# Antibody variants at a helix and loop site on fluoroacetyl-CoA thioesterase

The target was a bacterial fluoroacetyl-CoA thioesterase. Its site for the antibody comprised one face of a helix, the loop following it, a neighbouring strand and the N-terminal segment. The binder was an Fv, made of the variable domains of a heavy chain (HC) and a light chain (LC).

Target sequence: MEFNVREGMTAAMEIYVTENDTAIKLGSGNLRVLATPAMIALMENTSKSSVDLHLPFGYTTVGIDLNIKHIKASTVGMKIRCEAHLIKVEDKKLFFKVQAWDETGKIGEGNHTRYIVNSEEFMKKIQL

Starting Fv sequences: VH: QVQLQESGPGLVKPSQTLSLTCSFSGFSLSTSDQIFGWIRQPSGKGLEWLAYIMPKRFPNYNPSLKSRLTISKDTSKNQVSLKITSVTAADTAVYFCARLVKAEILYWGQGTLVTVSS VL: DIQMTQSTSSLSASVGDRVTITCRASQRINKALAWYQQKPGKAVKLLIYYADKLLSGVPSRFSGSGSGTDYTLTISSLQQEDFATYFCQQTYDNPRTFGQGTKLEIK

Modelled complex:
Amino acid sequence: MEFNVREGMTAAMEIYVTENDTAIKLGSGNLRVLATPAMIALMENTSKSSVDLHLPFGYTTVGIDLNIKHIKASTVGMKIRCEAHLIKVEDKKLFFKVQAWDETGKIGEGNHTRYIVNSEEFMKKIQL
Amino acid sequence: QVQLQESGPGLVKPSQTLSLTCSFSGFSLSTSDQIFGWIRQPSGKGLEWLAYIMPKRFPNYNPSLKSRLTISKDTSKNQVSLKITSVTAADTAVYFCARLVKAEILYWGQGTLVTVSS
Amino acid sequence: DIQMTQSTSSLSASVGDRVTITCRASQRINKALAWYQQKPGKAVKLLIYYADKLLSGVPSRFSGSGSGTDYTLTISSLQQEDFATYFCQQTYDNPRTFGQGTKLEIK
């Protein structure tokens, strides 16, 4: 099946850091700052979102690789902007560059790989 | 059961702002990657895509109309709204709200007629 | 903008007929095309997505085909409930434009 995903597709998202996004709340650290896994979840969501409107019904993407640096801490209440750019397509493999900023500058960046799957078929294989 | 229901003014005078609300049930805005939008159909004519909104993303507008359009959502009321400023007779149409799943419009509202007339 | 053309605005047919409705795009759209059914007083329904994929719950008498710029919706044996207006929509690029519709009427 040929999919209508193309290099250069992009998306941007914004969130505000909540108490539930903090390292102390998630258990990834002891400080009341944006957790690395929370920043990465935003990066994955932004990447998925950049291609969702170009996939047919019944299809989605699943994350298969992450190589991310968390450069700077952000406090509760700060606005986080995330951008994802689809830089390479190899059949069903989608390679993204991801970046995030808070109000003071860049807080993280890296690469993320997703794979296009049929949702129903994927879930059936897991149950076996 | 997913349901979408438009609510609008019926009649709007030229140069005023047209405001539309879509109420929905059977799902919540906060639960998904769900995309909501607005489409219109002038009498006896084709469908025209106006705007859509995704969670946490900037809205997308039809470029020919984007200076006059504002789409917004209220998750506490399960509502999506559209405003069209400076209306003219050309804005007379049936207005539909819609829910997209991936590239396709899976659910449509019944539509609400808005007439722009002095 | 990508223009979608349904060259026939109205078709007359009888129950049991095979009906074909066409849709042409102003550029190649890589099968990013959907078909919808609109009846008076009822919500619009999605029938076909990605040119040839039948949505679950849609009767098997409906089928879609095409590639490049030329696409078709086929009803293999027309039923009474199939008299409606049919629209195509490209989902390749924004704005996601529609064809003007083809009204299918009782002969």
């Amino acid at each position: 099946m040929e999919f209508n995903v193309r290099e250069g597709m992009t998306a941007a998202m914004e969130i505000y850091v909540t108490e539930n996004d903090t390292a102390i709340k998630l258990g990834s650290g002891n400080l009341r700052v944006l957790a690395t896994p929370a920043m990465i979840a935003l990066m994955e969501n932004t990447s998925k979102s950049s291609v969702d409107l170009h996939l047919p019904f019944g299809y989605t993407t699943v994350g298969i690789d992450l190589n991310i640096k968390h450069i700077k801490a952000s406090t509760v209440g700060m606005k986080i902007r995330c951008e994802a750019h689809l830089i390479k397509v190899e059949d069903k493999k989608l390679f993204f560059k991801v970046q995030a900023w808070d109000e003071t500058g860049k807080i993280g960046e890296g690469n993320h790989t997703r794979y296009i799957v049929n949702s129903e078929e994927f879930m059936k294989k897991i149950q076996l | 059961q997913v349901q979408l229901q438009e609510s609008g003014p019926g009649l709007v005078k030229p140069s005023q702002t047209l405001s539309l609300t879509c109420s929905f049930s059977g799902f919540s805005l906060s639960t998904s990657d769900q995309i909501f939008g607005w489409i219109r159909q002038p009498s006896g004519k084709g469908l025209e895509w106006l705007a859509y909104i995704m969670p946490k993303r900037f809205p997308n507008y039809n470029p020919s109309l984007k200076s006059r359009l504002t789409i917004s959502k209220d998750t506490s009321k399960n509502q999506v709204s559209l405003k069209i400023t400076s209306v003219t007779a050309a804005d007379t149409a049936v207005y539909f709200c819609a829910r997209l799943v991936k590239a396709e419009i899976l659910y449509w509202g019944q539509g609400t007629l808005v007439t722009v007339s002095s | 903008d990508i223009q979608m053309t349904q060259s026939t605005s109205s078709l007359s047919a009888s129950v049991g007929d095979r009906v074909t409705i066409t849709c042409r795009a102003s550029q190649r759209i890589n099968k990013a095309l959907a078909w919808y059914q609109q009846k008076p007083g009822k919500a619009v329904k999605l029938l076909i997505y990605y040119a040839d994929k039948l949505l679950s719950g849609v009767p098997s008498r409906f089928s879609g085909s095409g590639s490049g710029t030329d696409y078709t919706l086929t009803i293999s044996s027309l039923q009474q409930e199939d008299f409606a207006t049919y629209f195509c929509q490209q989902t390749y690029d924004n704005p996601r434009t529609f064809g003007q519709g083809t009204k299918l009427e009782i002969k």

All structures and outcomes were computed, and none was measured in the laboratory. Numbering runs sequentially along each chain and follows no antibody scheme. Each trial was made from, and compared with, the best design up to that point, called the parent sequence.

In the starting model, HC I35, Y52 and M54 and LC R96 surrounded target L53 on the helix, while HC D33 formed a salt bridge with target K48. CDR-H2 reached the strand around target M13, CDR-H3 followed the loop around target F57, and the LC covered the N-terminal segment.

## CDR-H2 and the contacts around the helix

In trial 1, HC R57N left computed binding about the same. The arginine had lain against target A11 and M13 and hydrogen-bonded to the side chain and backbone of target S49, whereas asparagine made no persistent contact. Elsewhere, HC M54 reached target S49 and LC N30 engaged target N4, while LC contacts with target M1 and P56 were reduced. The arginine's bonds were apparently dispensable or compensated, and the parent sequence was kept.

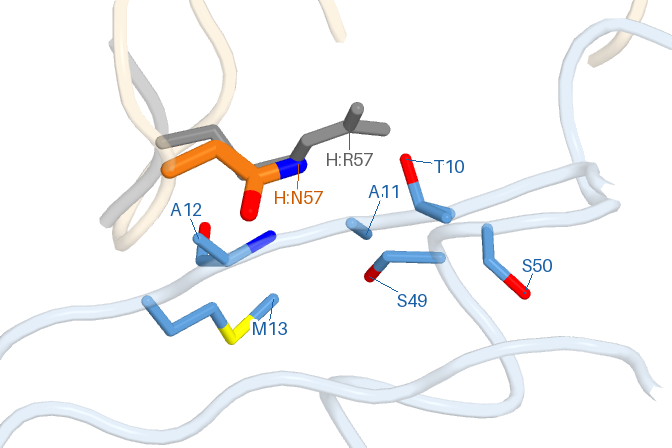
HC R57N, with the old side chain in gray, the new one in orange, and target residues including A11, M13 and S49 in blue. Dashes in these pictures mark polar contacts in a single prediction; the text follows the consensus of the predictions, so the two can differ.

Trial 2, HC K56Y/K102Q, gave a predicted loss and was not carried forward. HC K102 had formed a salt bridge with target D52 and hydrogen bonds to target T60 and the Y59 backbone. Of these bonds, the uncharged glutamine kept only the last. Tyrosine at HC 56 still touched target M13 but exchanged contact with target I15 and a backbone bond to E14 for contact with N45. The missing salt bridge was a plausible cause, although neither mutation was tested alone.

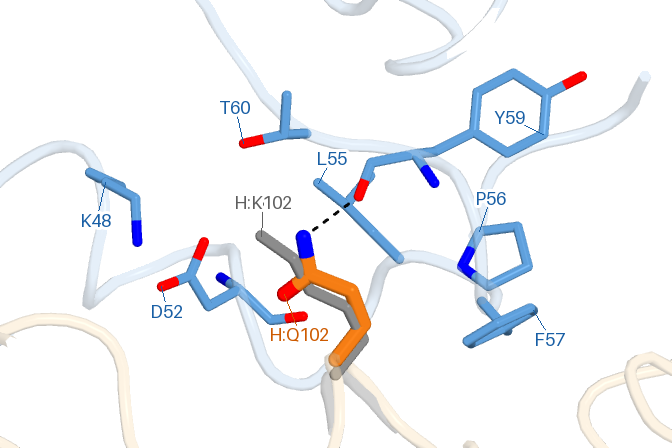
HC K102Q beside target D52, P56, F57, Y59 and T60.

With HC R57D/F58Y in trial 3, the prediction was essentially unchanged, and the parent sequence stayed. Aspartate, like asparagine, found no lasting partner. The aromatic ring at HC 58 moved from target E14 to A11 and A12, and HC K56 lost its backbone bond to target E14. New contacts, including HC M54 with target S49 and HC K102 with target L55, may have offset these losses.

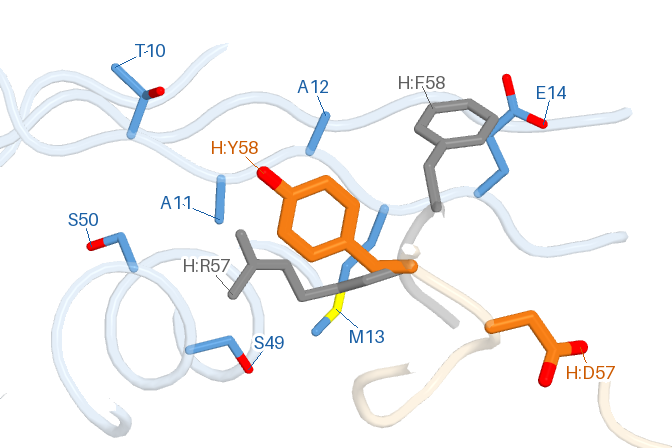
HC R57D/F58Y near target A11, A12, M13, E14 and S49.

HC D33Q/M54P, in trial 4, made the Fv far less likely to bind, by the model, and was discarded. In the parent sequence, these residues had supplied the salt bridge to target K48 and part of the nonpolar cover over target L53. The variant could not be placed reliably on the target, so its contacts were unknown. Removing the charge or constraining the CDR-H2 backbone with proline could each have contributed.

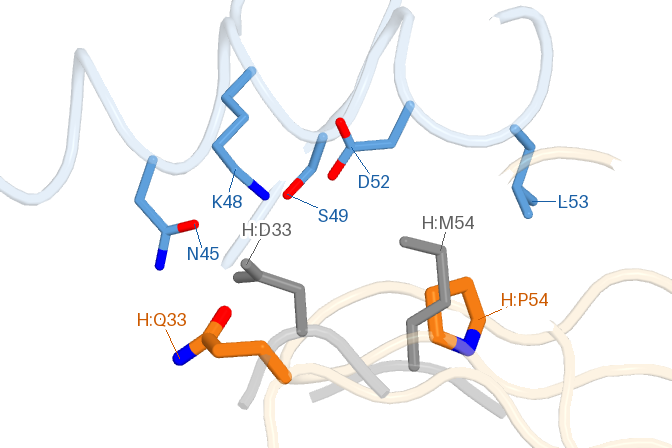
HC D33Q/M54P with target K48, S49, D52 and L53.

## The light chain rim and the target strand

Trial 5 introduced LC Y49H/Y92V, and computed binding went down sharply. The framework residue LC Y49 had rested against target P56 and F57, and LC Y92 in CDR-L3 against target N4 and R6. No dependable arrangement emerged for the variant, which was set aside. Both replacements were smaller than tyrosine, suggesting that a broad aromatic surface mattered at one or both positions.

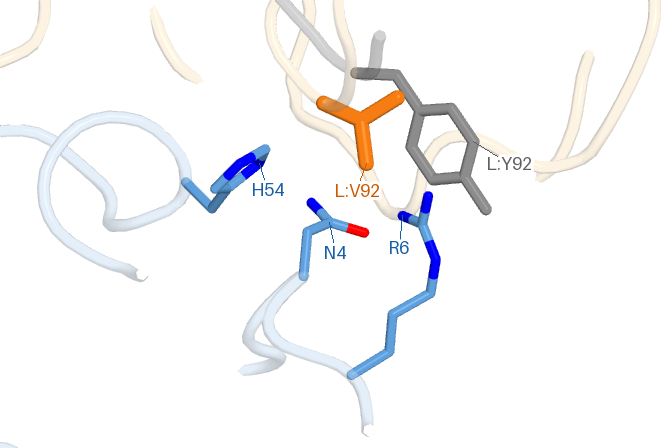
LC Y92V near target N4, R6 and H54.

In trial 6, HC R57V produced a predicted gain. Valine gave up the arginine's hydrogen bonds to target S49 and its contact with A11, but remained against target M13. The adjacent HC F58 gained a backbone-to-backbone hydrogen bond with target A12, and HC M54 reached target S49. Because asparagine and aspartate had brought no gain, shortening the side chain seemed insufficient. A nonpolar, β-branched residue, which favors an extended backbone, may have helped CDR-H2 pair with the strand. This variant became the parent sequence.

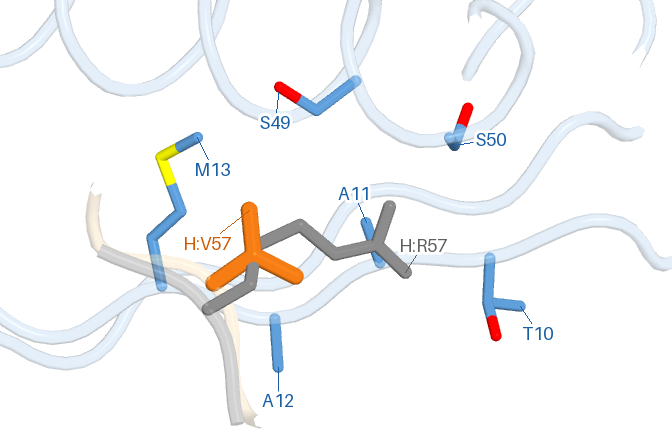
HC R57V beside target A11, A12, M13 and S49.

Trial 7 combined HC F58Q/LC Y50D, and the modelled interface deteriorated greatly. Glutamine kept the backbone bond to target A12 but no longer touched E14. Aspartate remained against target P56 but lost the tyrosine's contact with M1 and its bond to the E2 backbone. Packing at the helix also thinned around target S49 and D52. Either missing ring, or a new negative charge near target E2, could have been responsible, and both mutations were dropped.

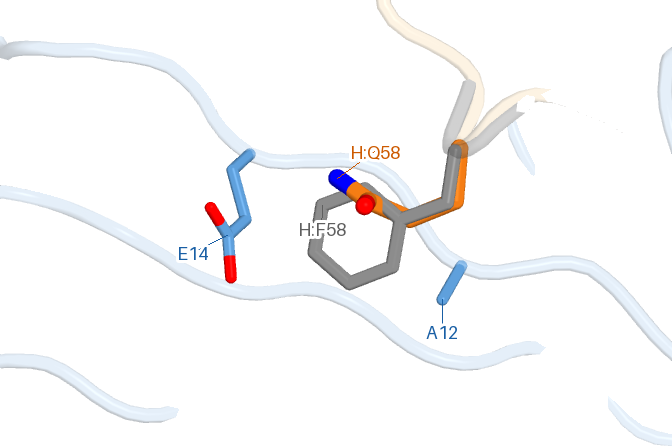
HC F58Q with target A12 and E14.

## CDR-H3 and CDR-L2 at the target loops

HC A103Y/LC Y50M, in trial 8, was computed to be strongly unfavorable and was rejected. HC A103 had formed a backbone-to-backbone hydrogen bond with target L55, and LC Y50 had spanned target M1, E2 and P56. The variant had no trustworthy placement. The close approach of the two backbones may have left no room for a ring at HC 103, although losing the LC tyrosine was also a possible cause.

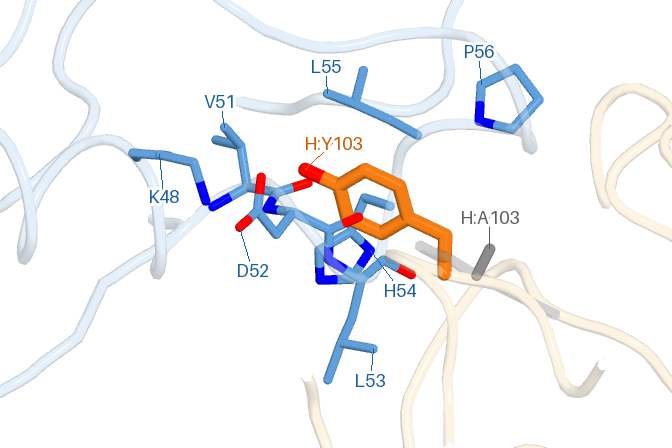
HC A103Y, laid onto the pose of the parent sequence, near target D52, L53, L55 and P56.

In trial 9, HC A103F/LC K53V gave a large predicted loss, leaving the parent sequence in place. LC K53 had touched target M1, but the new complex was too uncertain for its contacts to be read. A second loss with an aromatic residue at HC 103 was consistent with crowding beside target L55, though neither trial isolated that position.

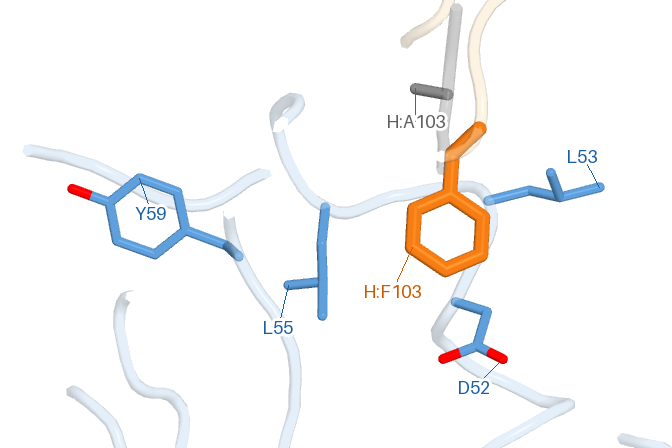
HC A103F beside target D52, L53, L55 and Y59.

## The helix face and its margins

With HC M54F/K56R in trial 10, computed binding went up, and the pair entered the parent sequence. Phenylalanine kept the methionine's contact with target L53 but not with S49. Arginine stayed against target M13, without the lysine's contact with I15 or backbone bond to E14. Meanwhile, HC V57 gained contacts with target A11, A12 and T46. The benefit may therefore have come from seating the valine more snugly between strand and helix, but it could not be assigned to either mutation.

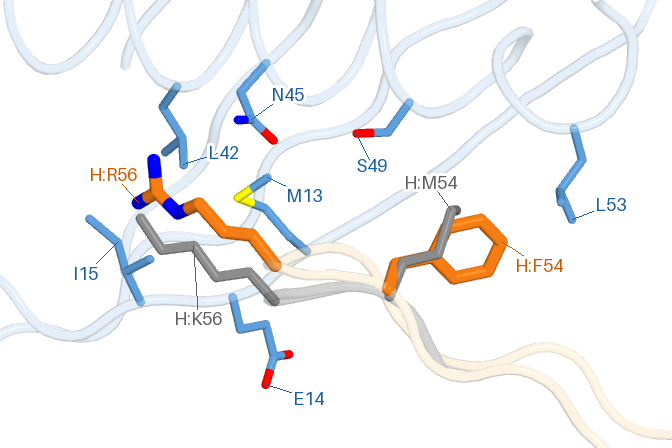
HC M54F/K56R with target M13, E14, I15, S49 and L53.

Trial 11, HC V101Q/LC N94L, made the Fv more likely to bind, by the model, and both mutations were carried forward. Glutamine lay against target F57, as valine had. LC N94 had lacked a lasting partner, whereas leucine reached target L53. LC R96 ceased to pack against that residue, and HC K102 and LC Y50 lost contact with target P56. A better nonpolar enclosure of target L53 was a plausible explanation, although the two mutations were not separated.

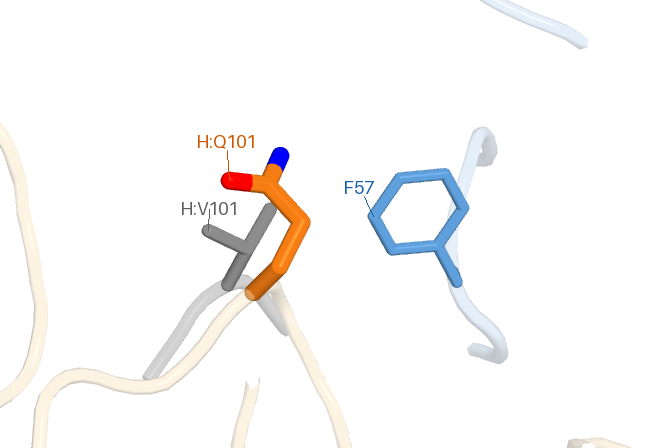
HC V101Q beside target F57.

Under HC F58Y/K102G in trial 12, the modelled interface deteriorated, and the variant was set aside. Tyrosine preserved the backbone bond to target A12 but lost the phenylalanine's packing along A12, M13 and E14. Glycine only grazed the target, forfeiting the salt bridge to target D52 and the bonds to Y59 and T60. Since HC F58Y had been tolerated in trial 3, the missing lysine seemed the likelier cause, though the surrounding sequence now differed.

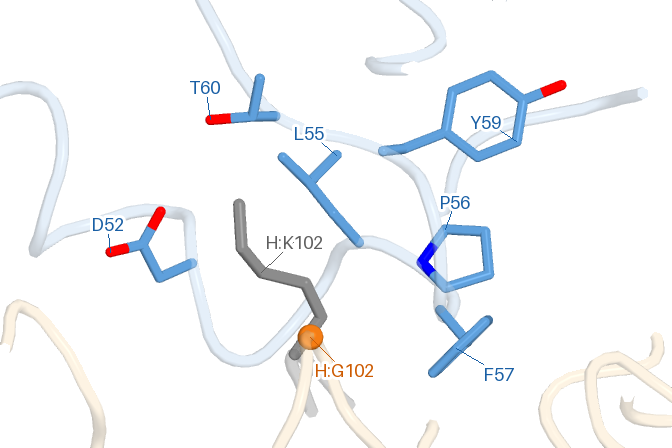
HC K102G near target D52, L55, Y59 and T60.

In trial 13, HC V57M was computed to be highly unfavorable, so valine was retained. Methionine still touched target A11, M13 and S49, but lost A12 and T46. Nonpolar character alone was thus not enough, and the longer, unbranched side chain probably fitted the space between strand and helix less well.

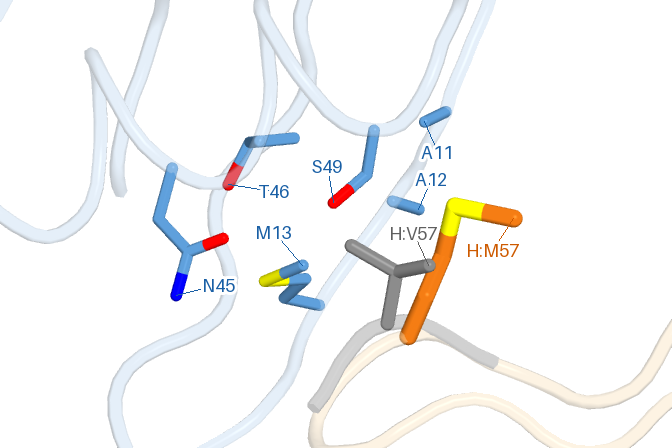
HC V57M among target A11, A12, M13, T46 and S49.

HC F58R, in trial 14, brought a large predicted loss and was not kept. Arginine maintained the contact and backbone bond with target A12 and formed a salt bridge with E14. However, it lost the ring's packing against target M13 and E14 and placed a positive charge near target R81. These costs apparently outweighed the new ion pair.

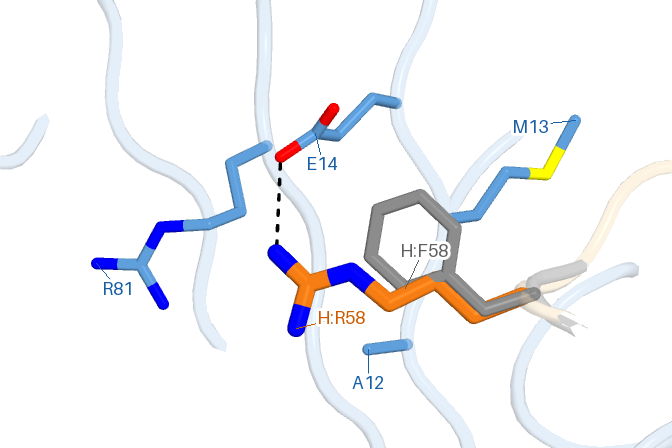
HC F58R with target A12, M13, E14 and R81.

Trial 15, LC A32G, made no appreciable difference to computed binding, and the parent sequence stood. Alanine and glycine each only brushed target N4, suggesting that the methyl group contributed little to the interface.

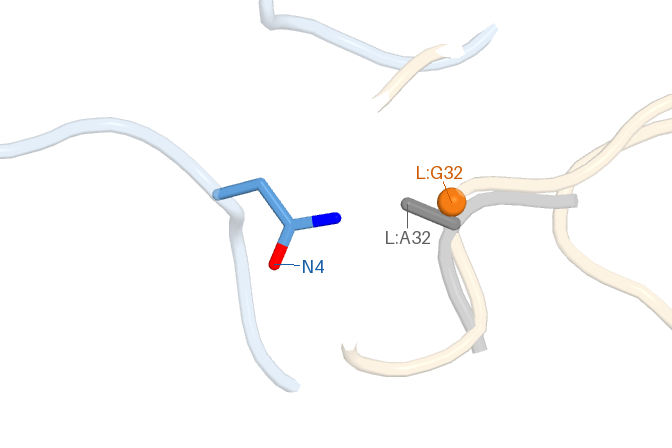
LC A32G near target N4.

## The interface as a whole

The best design came from trial 11 and carried HC M54F/K56R/R57V/V101Q and LC N94L. By the model, it was far more likely to bind than the starting Fv, and its interface was predicted with confidence.

Final Fv sequences: VH: QVQLQESGPGLVKPSQTLSLTCSFSGFSLSTSDQIFGWIRQPSGKGLEWLAYIFPRVFPNYNPSLKSRLTISKDTSKNQVSLKITSVTAADTAVYFCARLQKAEILYWGQGTLVTVSS VL: DIQMTQSTSSLSASVGDRVTITCRASQRINKALAWYQQKPGKAVKLLIYYADKLLSGVPSRFSGSGSGTDYTLTISSLQQEDFATYFCQQTYDLPRTFGQGTKLEIK

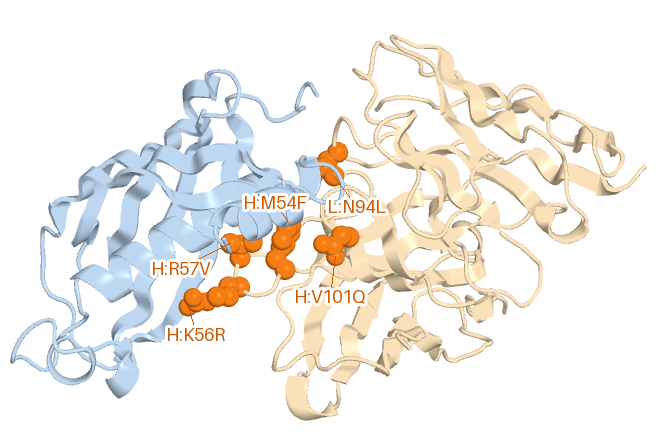
The final complex, with the target in pale blue, the Fv in pale orange, and side chains that differ from the start as orange spheres.

The predictions favored a nonpolar enclosure of target L53, supplied by HC I35, Y52 and F54 and LC L94. Beside it lay two charge pairs, HC D33 with target K48 and HC K102 with target D52. Along the strand, where single mutations gave the clearest evidence, they favored a compact, branched, nonpolar residue at HC 57 and phenylalanine over arginine at HC 58. Paired mutations suggested keeping HC 103 small for its backbone bond to target L55, and keeping tyrosines at LC 49, 50 and 92 against target F57 and the N-terminal segment.

The predictions argued most directly against methionine at HC 57 and against arginine at HC 58, near target R81. With less certainty about the individual mutations, they also disfavored aromatic bulk at HC 103, proline at HC 54, loss of either charge pair at the helix, and replacement of the LC tyrosines.